# Editing a minibinder against a Fusobacterium DNA polymerase III delta domain protein

A leucine flanked by lysines stood out on a helix of the target, a DNA polymerase III delta N-terminal domain-containing protein from Fusobacterium sp. That helix and a neighbouring loop formed the site for a 72-residue minibinder.

Target sequence: MNKYIYYVEGEDEQKIVDTLKSKGNEYIISGKAIVFNMARDEIKKSQLMSLNKNTVVVIVVDNDLFFGNFSNPEIHKQRILKNISLLKKYCKDIVVIIQKENLEDEIIRSTSIKKIEELLNSLSKSEWKSDLIKEKNLMKKLLNKKFDFDKFWKADLPKFIKNIKTSDEIRLK

Starting binder: SSAREIVRRLLLEVLRDDEDEAAYIYRLFKGVLADGDGDDFDDEDLYYFLMVVLDPDDAEEFMRRFRRERGR

The two are predicted to dock like this:
Amino acid sequence: MNKYIYYVEGEDEQKIVDTLKSKGNEYIISGKAIVFNMARDEIKKSQLMSLNKNTVVVIVVDNDLFFGNFSNPEIHKQRILKNISLLKKYCKDIVVIIQKENLEDEIIRSTSIKKIEELLNSLSKSEWKSDLIKEKNLMKKLLNKKFDFDKFWKADLPKFIKNIKTSDEIRLK
Amino acid sequence: SSAREIVRRLLLEVLRDDEDEAAYIYRLFKGVLADGDGDDFDDEDLYYFLMVVLDPDDAEEFMRRFRRERGR
Repeated sequence: MNKYIYYVEGEDEQKIVDTLKSKGNEYIISGKAIVFNMARDEIKKSQLMSLNKNTVVVIVVDNDLFFGNFSNPEIHKQRILKNISLLKKYCKDIVVIIQKENLEDEIIRSTSIKKIEELLNSLSKSEWKSDLIKEKNLMKKLLNKKFDFDKFWKADLPKFIKNIKTSDEIRLK
Repeated sequence: SSAREIVRRLLLEVLRDDEDEAAYIYRLFKGVLADGDGDDFDDEDLYYFLMVVLDPDDAEEFMRRFRRERGR
């Protein structure tokens, strides 16, 4: 029986994982969600030693860390490649999920909303993540905005990452 | 030849003389595995790195040639 661990960039992505995996929704395979940015930080030996050959590691990262206006995309590429190489020694398998730009973009593209503050009727754009994290019925709010899971977390891997499984491996729907 | 020189040459060979792709992957290799002047990366680390950045058949062929040249 495989154990799944999701490593995500922030508490907003952690909330999404918890929502999608929950009983009654079951869009994705259930697993623990830990806030740790695999493109920014090197995984420590103690974290590696907590893994085993029954564990599937799921990495969720923003594509904009590797391209665009980020201050040093080459370091982020090197960081995630280093972490993947280390993880392969300790876990059963690795799944990489690329957010095409960021979580805001993923939600807008997968729903009927045009601005992220429309999802939860946030007072301003700056409050949308806090509102998301606090929302007790997030799946209902997503569905009210015609959430289409087929458009969510479907971005291709960047060219420098090959032979790694994608979101198809953790999707139940 | 140093391990790094072997890696640079074999990348070009398994990538069928695609100089731009070989140089790019070599640059990634240096950033991930070859600290400073080092030839002290182990073969397992190299294998897992190559499996991420190359097609599997190319990575396997690379490792066969690399081990042969290193006497391993």

The leucine, target L81, lay against binder L28 and V32 from helix 2 and V52 and V53 from helix 3. Nearby, binder Y24 hydrogen-bonded to target K77, binder D45 paired with target K89, and backbone hydrogen bonds linked the end of helix 3 to the target loop at K162 and N163.

All structures, and all verdicts on whether an edit helped, hurt or left binding alone, were computed rather than measured. Each mutant was compared with the parent sequence, meaning the best design up to that point.

## Mutant 1: V52→L

Binder V52, in helix 3, touched target L81 and I161 and shared a backbone-to-backbone hydrogen bond with K162. With leucine there, the modelled interface improved greatly, and the mutant became the parent sequence.

L52 kept the hydrogen bond and the L81 contact while trading I161 for I84. Binder Y48 also reached target I84, and binder D35 and D55 gained salt bridges to target K82 and K162, although E44 and Y48 lost touch with target K89. The longer hydrophobic side chain probably filled the space between the target's helix and loop more fully.

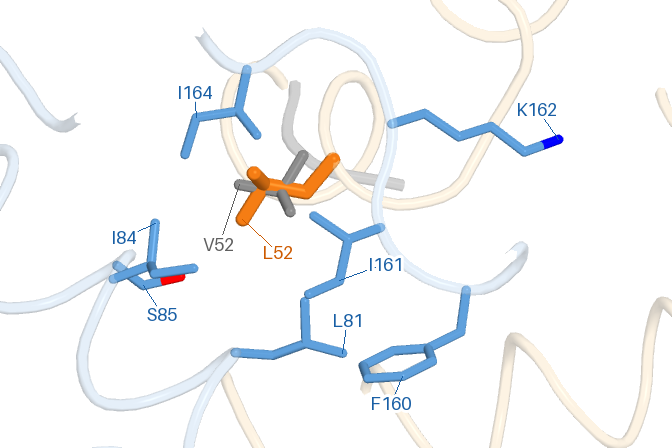
V52→L, with the old side chain in gray, the new one in orange, and target residues including L81, I84, I161 and K162 in blue. Throughout, dashed lines are the polar contacts of just the one model drawn; some don't hold up in repeat predictions, and the text doesn't count them.

## Mutant 2: Y48→N

Asparagine replaced binder Y48, a helix 3 residue resting on target I84, S85 and K88. The modelled interface held steady, and the parent sequence stayed.

N48 touched only K88, and binder D35 lost its salt bridge to target K82. Despite its broad contact, the aromatic ring appeared dispensable.

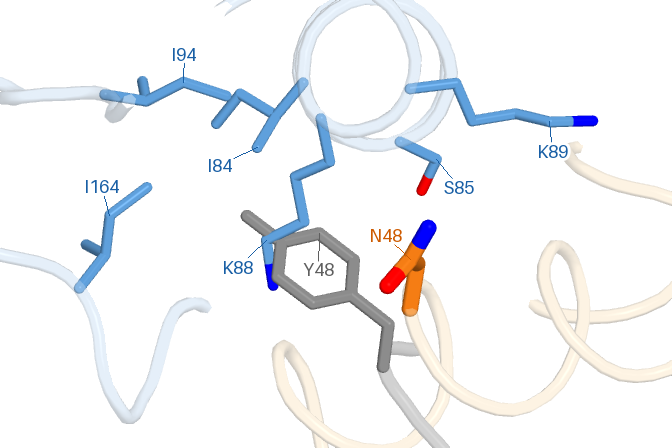
Y48→N beside target I84, S85, K88 and K89.

## Mutant 3: Y48→E

The same tyrosine, lying across target I84, S85 and K88, was changed to glutamate. The modelled interface deteriorated, so the edit was dropped.

E48 formed a salt bridge with K88 but gave up the other contacts. Since asparagine had shed those harmlessly, charge was the likelier problem: partly stripping water from a carboxylate near I84 may have cost more than the bridge returned.

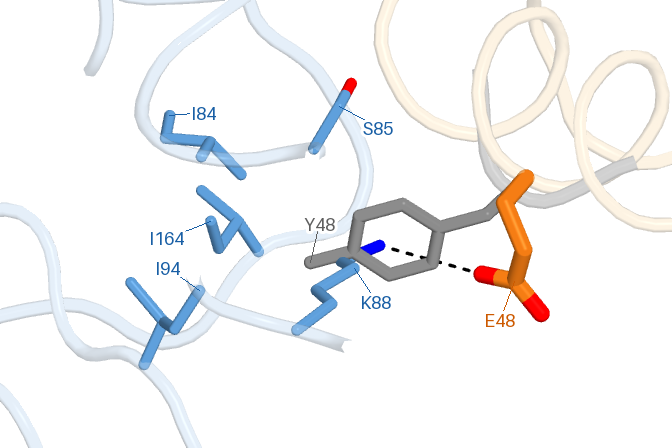
Y48→E with target I84, S85 and K88.

## Mutant 4: V32→H

In helix 2, binder V32 sat against target L81 and K82. Histidine at this position made the modelled interface deteriorate sharply and was not kept.

H32 touched L81 and S85 and hydrogen-bonded to the serine, but no longer met K82. The ring was probably too bulky for the gap between the helices, a cost that a new hydrogen bond could not offset.

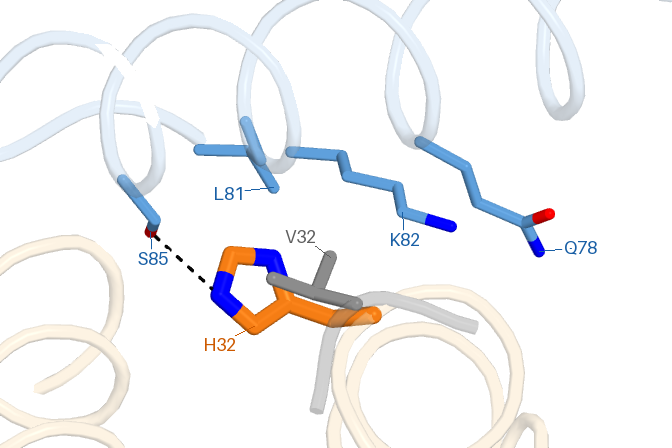
V32→H facing target Q78, L81, K82 and S85.

## Mutant 5: A23→D

Binder A23, in helix 2, had no lasting contact with the target and was changed to aspartate. The modelled interface was essentially unchanged, and alanine stayed.

D23 found no partner on the target either, which suggested that the added charge was too distant to matter.

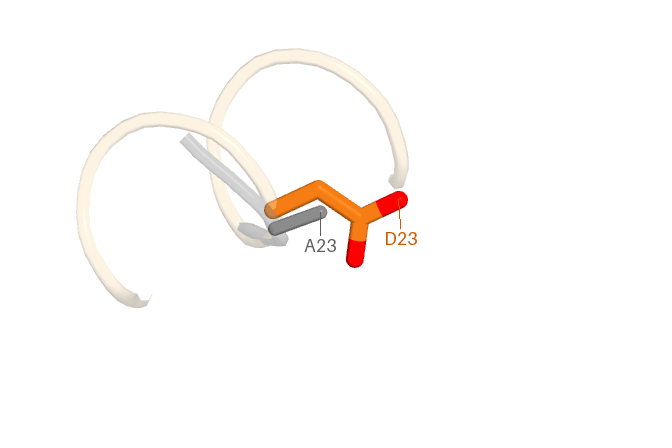
A23→D, with no target residue near enough to draw.

## Mutant 6: A34→P

Proline took the place of binder A34, another helix 2 residue without a regular target partner. This made little difference to the modelled interface, and the edit was not carried forward.

P34 also stayed clear of the target, while binder R27 gained a backbone hydrogen bond to target Q78. Proline often disrupts helices, and the contacts did not explain why it was tolerated here.

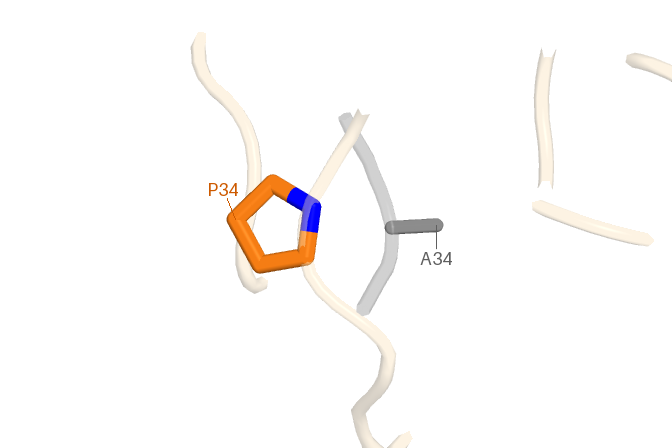
A34→P, with no target residue within drawing range.

## Mutant 7: L52→A

Binder L52, nestled against target L81 and I84 and hydrogen-bonded to the K162 backbone, was trimmed to alanine. The modelled interface deteriorated, and leucine was retained.

A52 preserved only the backbone bond. Binder D42 and E44 picked up target K89, and binder V32 gained a backbone hydrogen bond to target K82, but D35 and Y48 let go of target K82 and I84, respectively. These shifts apparently could not replace leucine's hydrophobic packing.

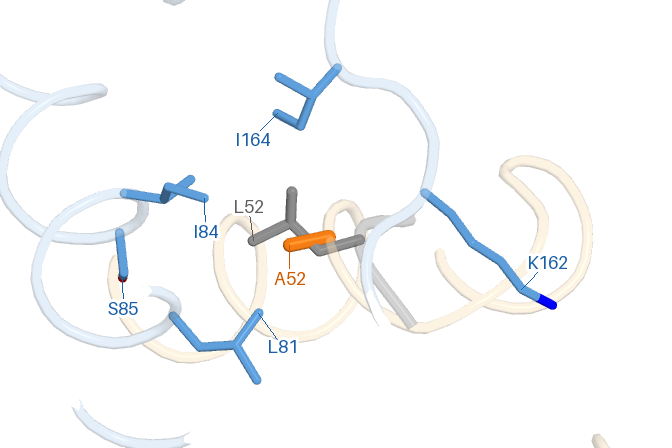
L52→A among target L81, I84, K162 and I164.

## Mutant 8: L52→R

Arginine was substituted for the same leucine, whose target partners were L81, I84 and the K162 backbone. A large deterioration of the modelled interface followed, and the edit was discarded.

The mutant could not be placed reliably on the target, so its contacts were unknown. A long, charged side chain presumably suited this nonpolar recess poorly.

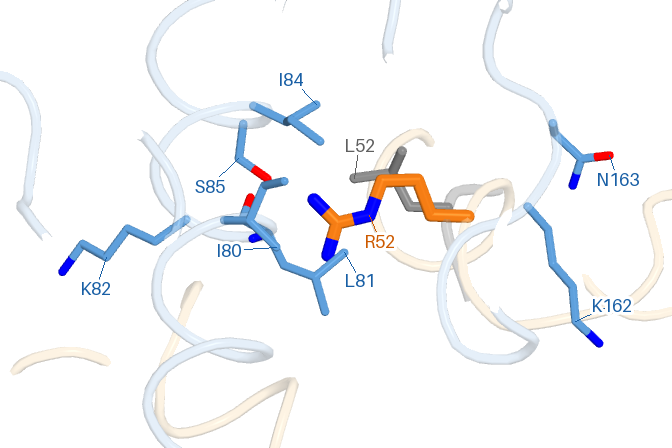
L52→R laid onto the parent sequence's pose, near target L81, I84 and K162.

## Mutant 9: V53→M

Binder V53, at the end of helix 3, leaned on target L81. When it became methionine, the modelled interface deteriorated, so valine stayed.

M53 still touched L81, leaving the result unexplained by contacts. Possibly the longer, more flexible chain paid a price for being held in place without gaining a new partner.

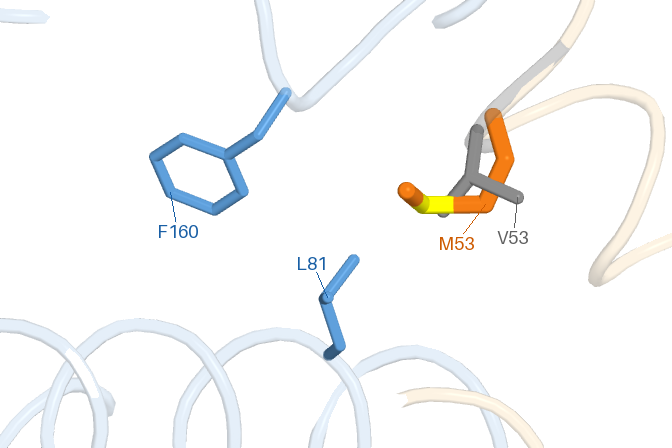
V53→M next to target L81 and F160.

## Mutant 10: D45→E

Binder D45, in helix 3, formed a salt bridge with target K89 and was lengthened to glutamate. The modelled interface remained much as it was, as did the choice of parent sequence.

E45 kept the bridge and also lay against the lysine. With the charge preserved, the extra methylene seemed to add little.

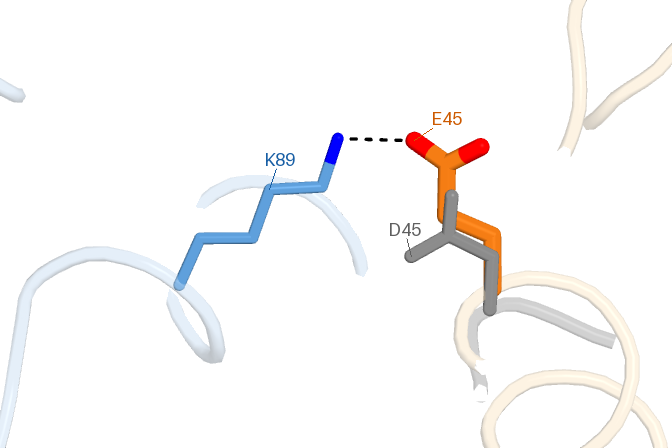
D45→E alongside target K89.

## Mutant 11: D55→Q

In the loop after helix 3, binder D55 paired with the charge of target K162. Changing it to glutamine left the modelled interface about level, and the edit was not adopted.

Q55 rested against K162 without a salt bridge. That charge pair was probably worth little, as is common where water competes for both partners.

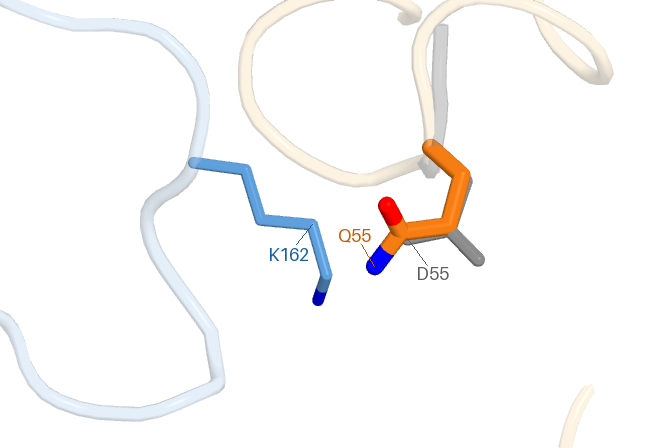
D55→Q beside target K162.

## Mutant 12: V32→A

Binder V32, the helix 2 residue touching target L81 and K82, was changed to alanine. The modelled interface improved, making this mutant the parent sequence.

A32 met target Q78 and K82. Binder R27 gained a backbone hydrogen bond to Q78, binder L28 reached target K77, and binder D42 formed a salt bridge with target K89. Binder D35 and Y48 lost their links to target K82 and I84. Taken with the histidine result, this suggested that a small side chain let helix 2 settle more snugly against the target.

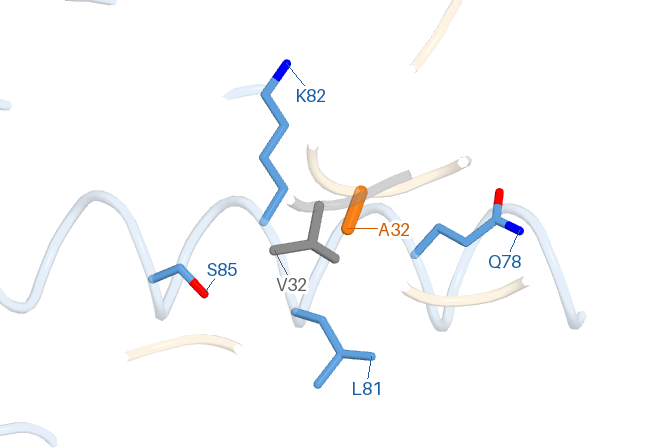
V32→A opposite target Q78, L81, K82 and S85.

## Mutant 13: D45→A

Alanine replaced binder D45, the helix 3 acid paired with target K89. An improvement in the modelled interface resulted, and the edit joined the parent sequence.

A45 lost the salt bridge and only grazed target S85, while binder L52 gained contact with target I164. With D42 already serving K89, an acid here may have been redundant. Alanine also favors helices and may have helped seat helix 3.

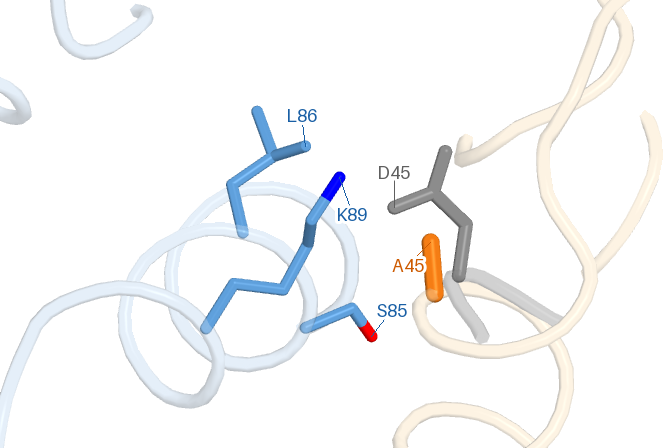
D45→A near target S85, L86 and K89.

## Mutant 14: K30→S

Binder K30, in helix 2, made no consistent contact with the target and was shortened to serine. The modelled interface neither improved nor deteriorated appreciably, so lysine remained.

S30 likewise left the target alone, suggesting that this position lay outside the working surface.

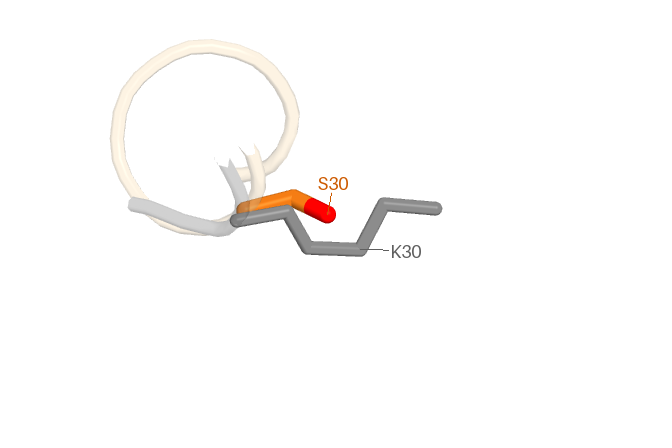
K30→S, with no target residue close enough to show.

## Mutant 15: D42→W

Binder D42, in the loop before helix 3, held a salt bridge to target K89. With tryptophan in its place, the modelled interface deteriorated, and the edit was set aside.

W42 found no stable hold on the target. Binder F41 came to lie against target L86, K89 and Y90, while binder Y48 lost K89. The new packing apparently did not make up for removing the acid that still paired with this lysine.

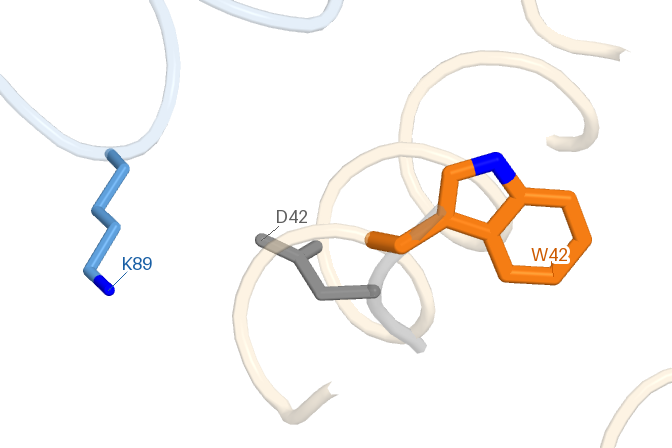
D42→W with target K89.

## The final design: V52→L, V32→A and D45→A

The best design overall carried these three edits. Its modelled interface was greatly improved over the start and was predicted with confidence.

Final binder: SSAREIVRRLLLEVLRDDEDEAAYIYRLFKGALADGDGDDFDDEALYYFLMLVLDPDDAEEFMRRFRRERGR

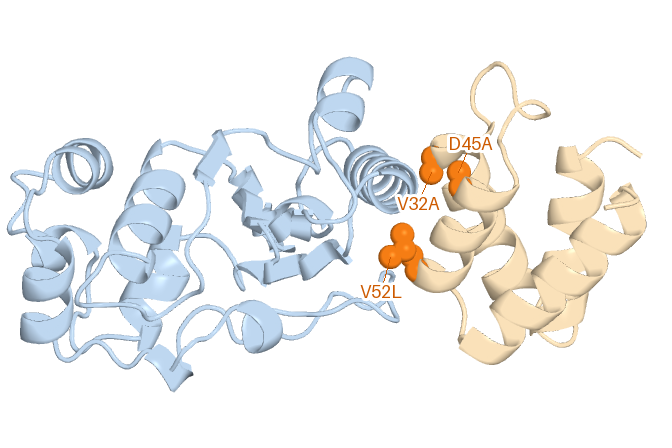
The final complex, with the target in pale blue, the binder in pale orange, and the side chains from V52→L, V32→A and D45→A as orange spheres.

## What this target wanted from a binder

The predictions favored a hydrophobic centre around target L81, built from binder L28, F49, L52 and V53. Leucine was the best residue tried at binder position 52, where it also reached target I84 and I164. Compact residues suited other spots: valine at 53 and alanine at 32 and 45.

Around that centre, the favored design kept hydrogen bonds to target K77, Q78, S85, K162 and N163, and an acid at binder position 42 facing target K89. Binder position 48 accepted tyrosine or neutral asparagine, while the edits at 23, 30, 34 and 55 mattered little.

The predictions disfavored alanine and especially arginine at 52, histidine at 32, methionine at 53, glutamate at 48 and tryptophan at 42. Although the site was rich in lysines, they rewarded well-fitted nonpolar side chains more consistently than salt bridges.